# Mutations in a minibinder against a bacterial NERD domain-containing protein

The target was a bacterial NERD domain-containing protein.

Target sequence: MDRGNHYESAFESYLQNNKICYVAVDEQRRSCLGGEPVKSLDFILYAESGARFVVDVKGRKFPGGPTGKPKKVWECWSTIDDVEGLERWAGMSGPTFQGLLVFIYDIANEVNLPENTEDFWKCRDKRYLARAVLVSDYRAQMRLRSTSWRTVDLPGKVFRSLVKPLRYFLELPEIEEEFETDW

Starting binder sequence: QDSAEELLIRIYIHPIKFGPNGKPRTRKEIEEAYQQVIKYIKANPYFTPSQVRKLIDKLKKKFKELQ

Computed backbone of the complex, before any changes:
Amino acid sequence: MDRGNHYESAFESYLQNNKICYVAVDEQRRSCLGGEPVKSLDFILYAESGARFVVDVKGRKFPGGPTGKPKKVWECWSTIDDVEGLERWAGMSGPTFQGLLVFIYDIANEVNLPENTEDFWKCRDKRYLARAVLVSDYRAQMRLRSTSWRTVDLPGKVFRSLVKPLRYFLELPEIEEEFETDW
Amino acid sequence: QDSAEELLIRIYIHPIKFGPNGKPRTRKEIEEAYQQVIKYIKANPYFTPSQVRKLIDKLKKKFKELQ
Repeated sequence: MDRGNHYESAFESYLQNNKICYVAVDEQRRSCLGGEPVKSLDFILYAESGARFVVDVKGRKFPGGPTGKPKKVWECWSTIDDVEGLERWAGMSGPTFQGLLVFIYDIANEVNLPENTEDFWKCRDKRYLARAVLVSDYRAQMRLRSTSWRTVDLPGKVFRSLVKPLRYFLELPEIEEEFETDW
Repeated sequence: QDSAEELLIRIYIHPIKFGPNGKPRTRKEIEEAYQQVIKYIKANPYFTPSQVRKLIDKLKKKFKELQ
């Protein structure tokens, strides 16, 4: 029985079922570099295609909105700290690594999605949809959502234009080094 | 001990040992990948000189264990 974040548990189930090489980062350990705290990372992916990602998982319900007042909105907000932290991890991890924000949606029972919906799976008693966006693309177009909470998001049309099924990213080729001497 | 350093070493070791499709690298390929990671750490703007030294020392130790 999961006692923690069911979105991360569901994502791990997806990775296992699809035989994706990954590392799940232990949330219970504080992340430090040279004694300084750093933002936590959720997963590292080594796609068979050669693509490599550092991942932050964002769990959201669909429909969104406050409890009791659902809205047909695909919530895509994050925080400034999460975006910057994920960019830092990608840069620290290697030249072929990219940061990937993975939105995992807990799909309400009454919602019907098309039969051929990509990256839609069941885990335990819930149904999940995965959609992802490169953190670099997200950062380039994000807007401040809340100053006091330091949240950011994308306008709905922008999110829809950038977001892809997770499978899309897992099939990308390895990023080649352009200049070996630039290291 | 810094947990981010431990995680970074795990991140670096995997592409040193394995090619993009998860196949083990040859000994020559492993040495080449190791040297590329060393260069990357040294040139990385996210690390201080002290962090570079610590990462390289840990990576060298871990790489020696792979032999």

All structures and binding changes described here were predicted by computation, not observed in experiments.

## P20→S + K39→V

The P20→S + K39→V mutant was predicted to be neutral, so the starting design remained the parent sequence. Binder loop residue P20 had rested against target E174, whereas serine only grazed target E48, S49, G50 and R52. Binder position 39, in helix 2, had no stable contact as lysine or valine. Binder Y40 also lost its contact with target W183.

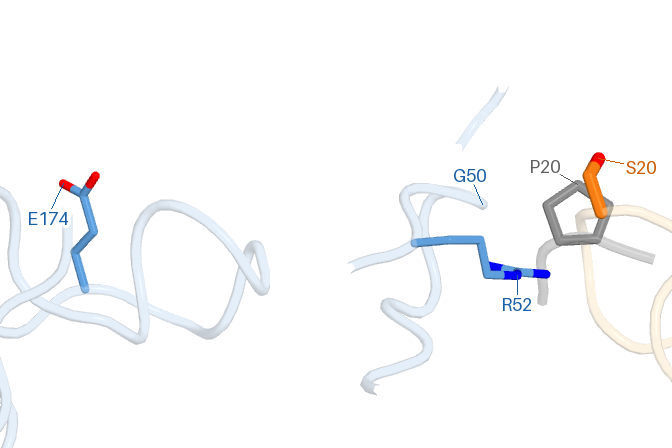
P20→S near target G50, R52 and E174, with the old side chain in gray, the new one in orange and target residues in blue. These views use one predicted model apiece and draw its polar contacts as dashes; the text counts only contacts that most of the models share.

## S3→L + H14→Y

S3→L + H14→Y ranked level with the parent sequence and was not kept. In binder helix 1, leucine gave up the hydrogen bond from S3 to the backbone of target R30 and lay against target R29 and S31. Tyrosine retained the contact of H14 with target Y46 and added target C21, while binder L8 reached target L33. The added packing brought no net predicted gain.

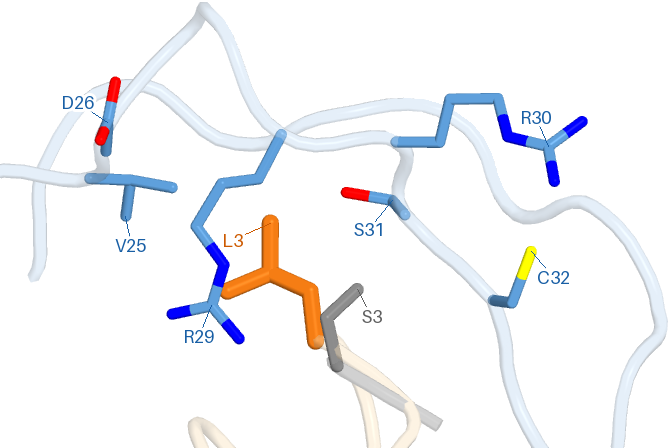
S3→L with target V25, D26 and R29 through C32.

## Y46→E

The binder mutation Y46→E was computed to make little difference and was set aside. This loop tyrosine had packed against target R88, G91 and M92. Glutamate still touched M92 and formed a salt bridge with R88, so the charge pair may have compensated for the missing ring. Binder R10 lost its contact with target V23.

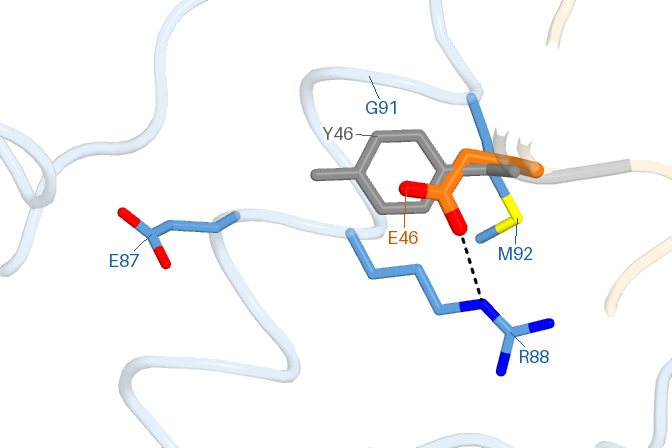
Binder Y46→E beside target E87, R88, G91 and M92.

## Y40→I

Y40→I was expected neither to help nor to hurt, and the parent sequence stood. In binder helix 2, Y40 had hydrogen-bonded to the backbone of target G91 and contacted target G94, P95 and W183. The shorter isoleucine reached only P95. Elsewhere, binder N21 and Q36 met target E48 and F179, respectively, and binder R10 left target V23. The tyrosine's hydrogen bond appeared dispensable, although the new contacts may have offset its loss.

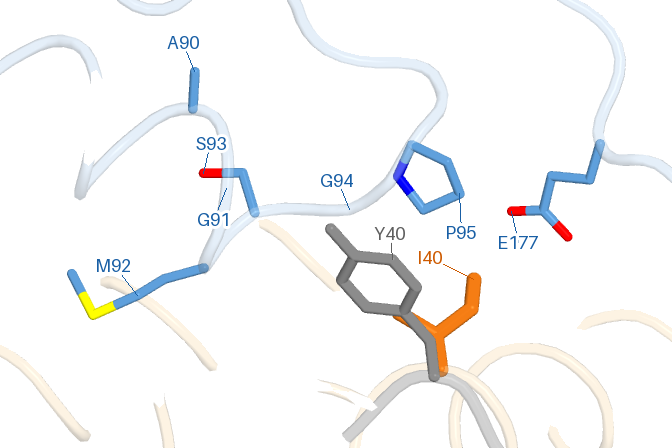
Y40→I with target A90 through P95 and E177.

## S3→P + Y40→F

The S3→P + Y40→F mutant ranked higher and became the parent sequence. Lacking a hydroxyl, binder F40 lost the hydrogen bond to target G91 and lay along target M92, S93, G94 and P95. Binder P3 lost the hydrogen bond to target R30 and only brushed target R29. Binder A4 lost its backbone hydrogen bond and packing with target C32, and binder F47 parted from target L33.

A nonpolar ring may have suited the surface around target M92, and proline is often well accommodated at the start of a helix. Neither mutation was tested alone, so the gain could not be assigned.

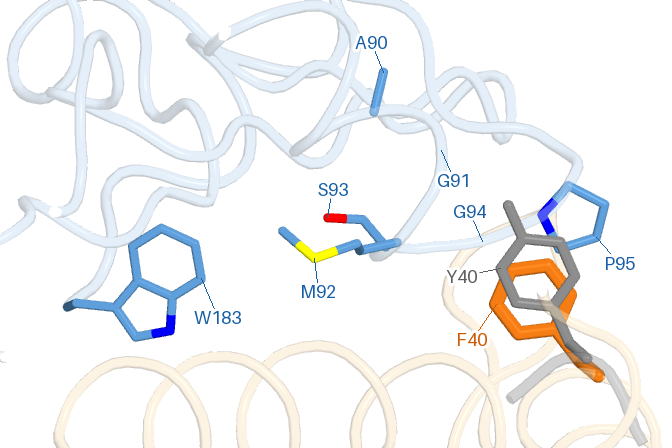
Y40→F with target A90 through P95 and W183.

## H14→R

H14→R was predicted to be beneficial and was carried forward. In binder helix 1, arginine packed against target Y46 just as histidine had, so the contacts did not explain the gain. Its long chain and flat, positively charged end can interact well with an aromatic ring, which offered one possible reason.

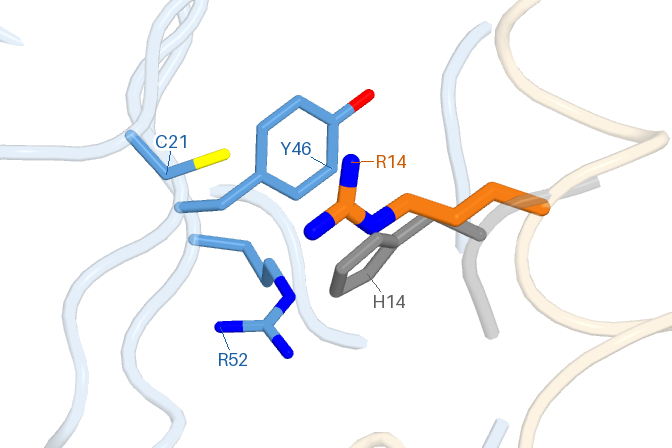
H14→R near target C21, Y46 and R52.

## N21→K

N21→K left the ranking essentially unchanged and was not adopted. The binder's loop asparagine had no persistent target contact, and lysine came only marginally within reach of target E48 and S49. No salt bridge formed despite the opposite charges, perhaps because the flexible lysine stayed largely in solvent.

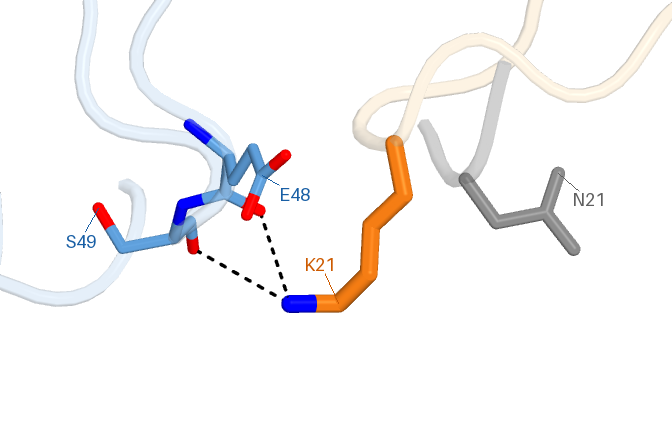
N21→K beside target E48 and S49.

## L8→Y + V37→I

L8→Y + V37→I was computed to be strongly unfavorable and was discarded. In the parent sequence, L8 in helix 1 sat against target W89 and M92, and V37 in helix 2 touched target W183. The mutant could not be placed reliably on the target, leaving its contacts unknown. A larger, hydroxyl-bearing ring plausibly fitted poorly in the leucine's hydrophobic site, but a contribution from V37→I could not be excluded.

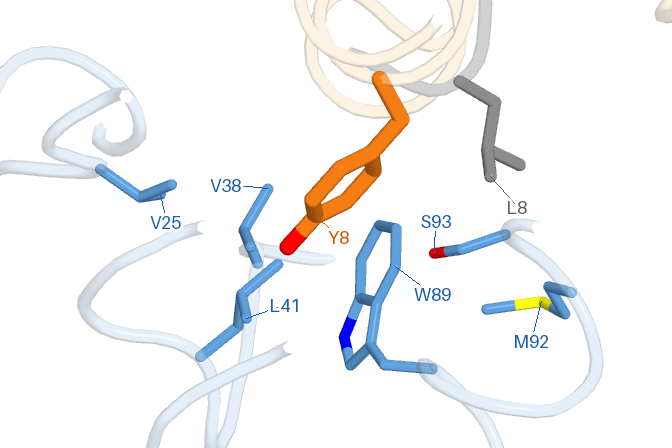
L8→Y, with the mutant superimposed on the parent sequence's pose, among target V25, V38, L41, W89, M92 and S93.

## Q35→E

The prediction for Q35→E was neutral, and glutamine was retained. Neither side chain at this position in binder helix 2 engaged the target steadily, so the added negative charge presumably had no partner there.

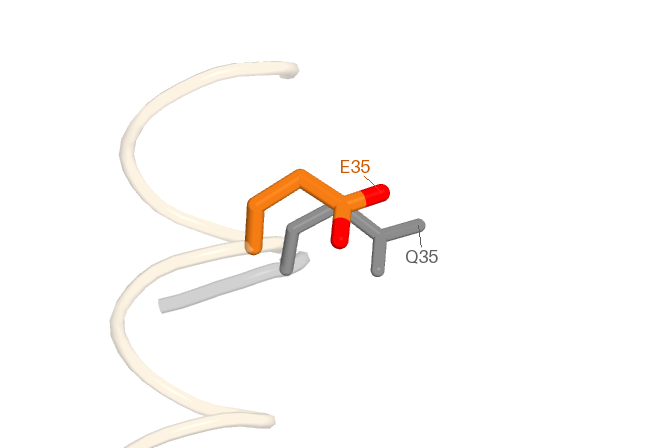
Q35→E, with no target residue near enough to be shown.

## Y46→A

The binder mutant Y46→A ranked far lower and was rejected. Where tyrosine had covered target R88, G91 and M92, alanine scarcely reached M92. In helix 1, binder L7 and R10 also lost their respective contacts with target I44 and V23. Given that glutamate had been tolerated in the starting design, this loop position seemed to need a side chain able to engage target R88 and M92, though not necessarily an aromatic one.

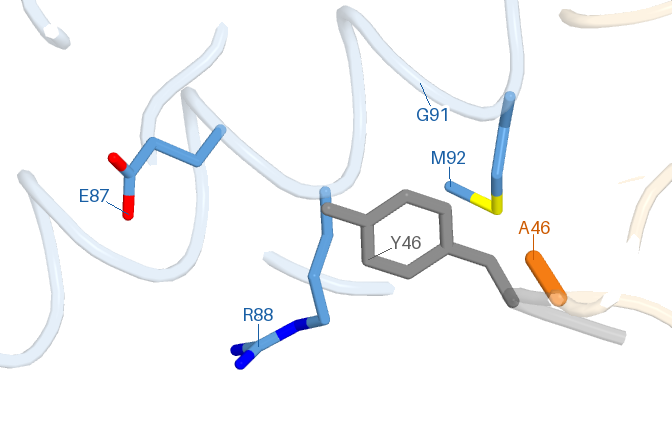
Binder Y46→A beside target E87, R88, G91 and M92.

## D2→V + R14→K

Together, D2→V + R14→K were expected to hurt, and neither was kept. Binder D2, in the N-terminal loop, had no stable contact in the parent sequence, and valine only skimmed target S31. Binder K14 still lay against target Y46, so the contacts gave no clear cause. Lysine preserves arginine's charge but lacks its flat guanidinium group, which may have mattered, although the valine could also have been responsible.

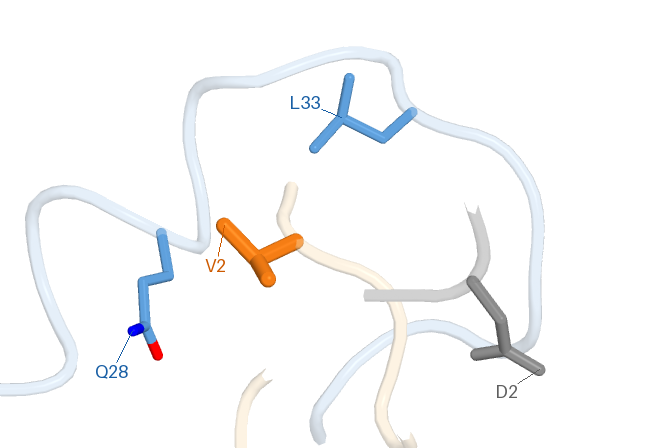
D2→V near target Q28 and L33, with the earlier binder superimposed on the mutant's pose.

## I30→K

I30→K ranked about the same as the parent sequence and was not carried forward. Neither isoleucine nor lysine at this site in binder helix 2 made lasting contact with the target. A hydrogen bond appeared elsewhere, from binder Q51 to the backbone of target L33, without a predicted benefit.

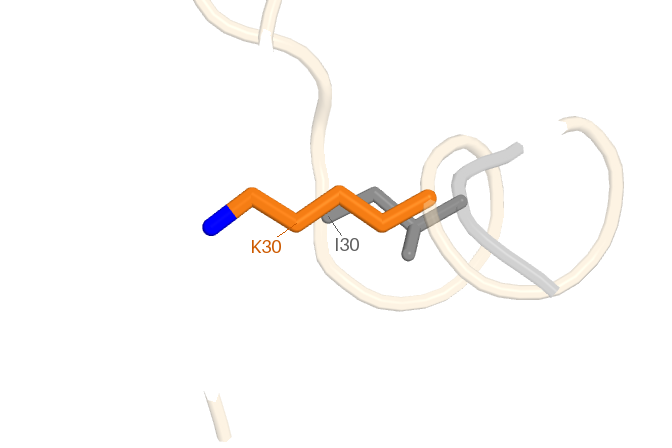
I30→K, with no target residue within drawing distance.

## R10→Q

R10→Q was predicted to be neutral, and arginine stayed. In binder helix 1, R10 had leaned on target V23, which the shorter glutamine hardly touched. That contact had also disappeared in the neutral Y46→E and Y40→I mutants, suggesting that it contributed little.

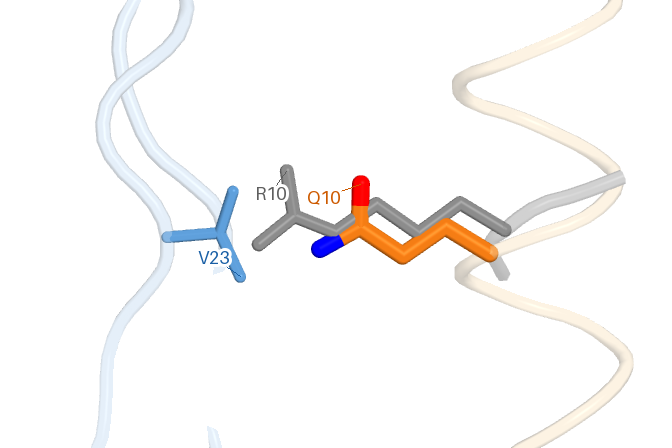
R10→Q next to target V23.

## P3→W + I11→Y

The P3→W + I11→Y pair was predicted to be highly deleterious and was dropped. In binder helix 1, P3 had contacted target R29, and tryptophan spread across target V25, R29, S31 and W89. Binder I11 had nestled against target I44, S93 and F97, but tyrosine lost F97. Binder F40 also lost target M92 and S93, and binder R10 lost target V23, although binder Q51 gained target L33.

One or both bulky rings may have shifted the binder out of its close fit. The broader contact at position 3 did not rescue the mutant.

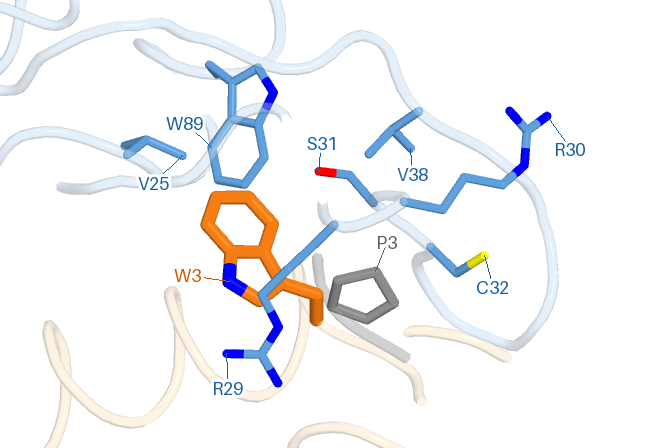
P3→W among target V25, R29 through C32, V38 and W89.

## R14→S + Q36→T

With R14→S + Q36→T, the design ranked lower, and the parent sequence was retained. Binder S14 no longer held target Y46, and binder R10 lost target V23. In helix 2, binder Q36 had grazed target T181, whereas threonine packed against target F179. Loss of the arginine was the likelier cause, given the earlier gain from H14→R alone, but the two mutations were not separated.

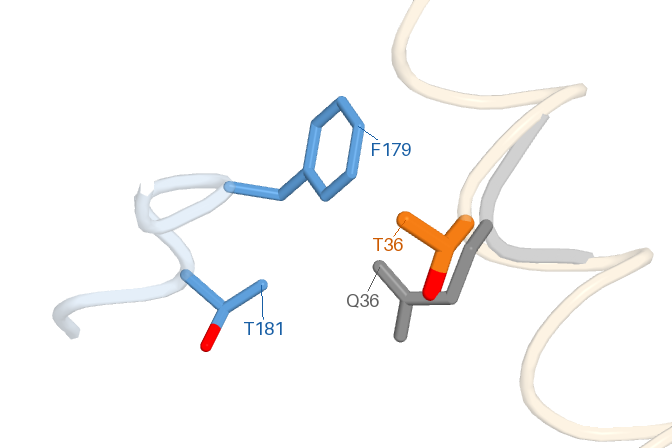
Q36→T with target F179 and T181.

## A4→S

A4→S was computed to be neither favorable nor unfavorable and was not kept. In binder helix 1, alanine had rested on target W89, while serine made only glancing contact with target R30, V38 and W89. The site apparently tolerated another small side chain, but the hydroxyl gained no hydrogen bond to the target. Elsewhere, binder R25 formed a salt bridge with target D182.

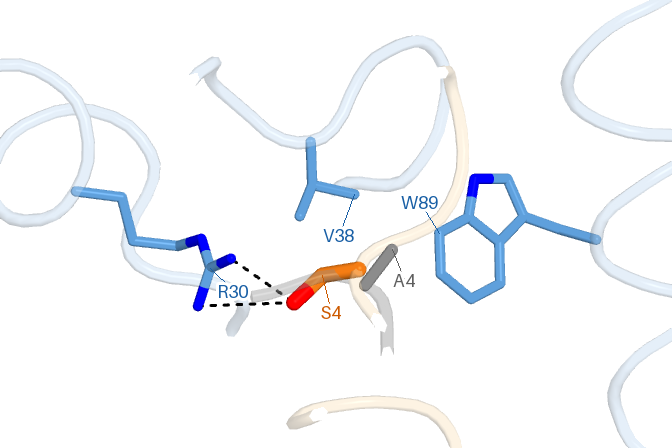
A4→S near target R30, V38 and W89.

## P15→E + K39→E + Q51→I

P15→E + K39→E + Q51→I was expected to help and became the parent sequence. In binder helix 1, P15 had touched target W183, whereas glutamate formed a salt bridge with target R52 and packed against target F97. In helix 3, binder Q51 had only brushed target R88, whereas isoleucine settled on target L33 and G34. Binder position 39 still had no steady partner. Binder D2 gained hydrogen bonds to the backbones of target C32 and L33, binder P3 reached target E27, and binder L7 lost target I44.

The charge pair, removal of a proline from within a helix and added hydrophobic packing were all plausible contributors, but none was isolated.

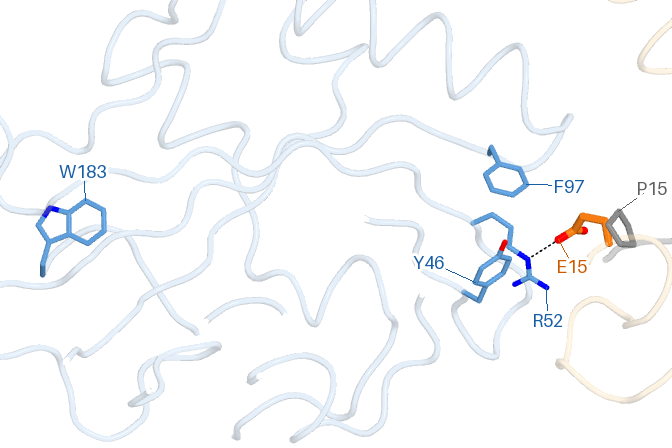
P15→E with target Y46, R52, F97 and W183.

## S3→P + H14→R + P15→E + K39→E + Y40→F + Q51→I

The best design combined these mutations, ranked far higher than the starting design and had a confidently predicted interface.

Final binder sequence: QDPAEELLIRIYIREIKFGPNGKPRTRKEIEEAYQQVIEFIKANPYFTPSIVRKLIDKLKKKFKELQ

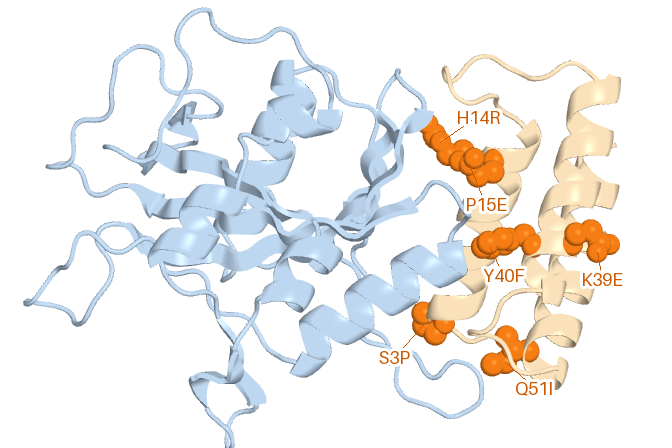
The final complex, with the target in pale blue, the binder in pale orange and side chains that differ from the start as orange spheres.

The predictions favored a binder with a compact aliphatic face on helix 1. Binder A4, L7 and L8 gathered around target W89, and binder I11 met target I44, S93 and F97. Binder Y12, F40, Y46 and F47 surrounded the target segment from R88 to P95, with binder Y12 and N44 hydrogen-bonding to its backbone. Of these positions, 7, 12, 44 and 47 were never mutated, so their roles rested on modelled contacts alone. Binder position 46 appeared to need reach to target R88 and M92, which either tyrosine or glutamate supplied.

Around this core, the predictions favored arginine at binder position 14 against target Y46, the only gain traced to a single mutation. Proline at binder position 3, phenylalanine at 40, glutamate at 15 opposite target R52 and isoleucine at 51 against target L33 were favored within combinations. Single mutations at binder positions 10, 21, 30 and 35 made little predicted difference. The predictions argued against shortening binder Y46 to alanine and, on the less direct evidence of paired mutations, against replacing binder R14 with lysine or serine or placing large aromatic side chains at position 8 or at positions 3 and 11 together.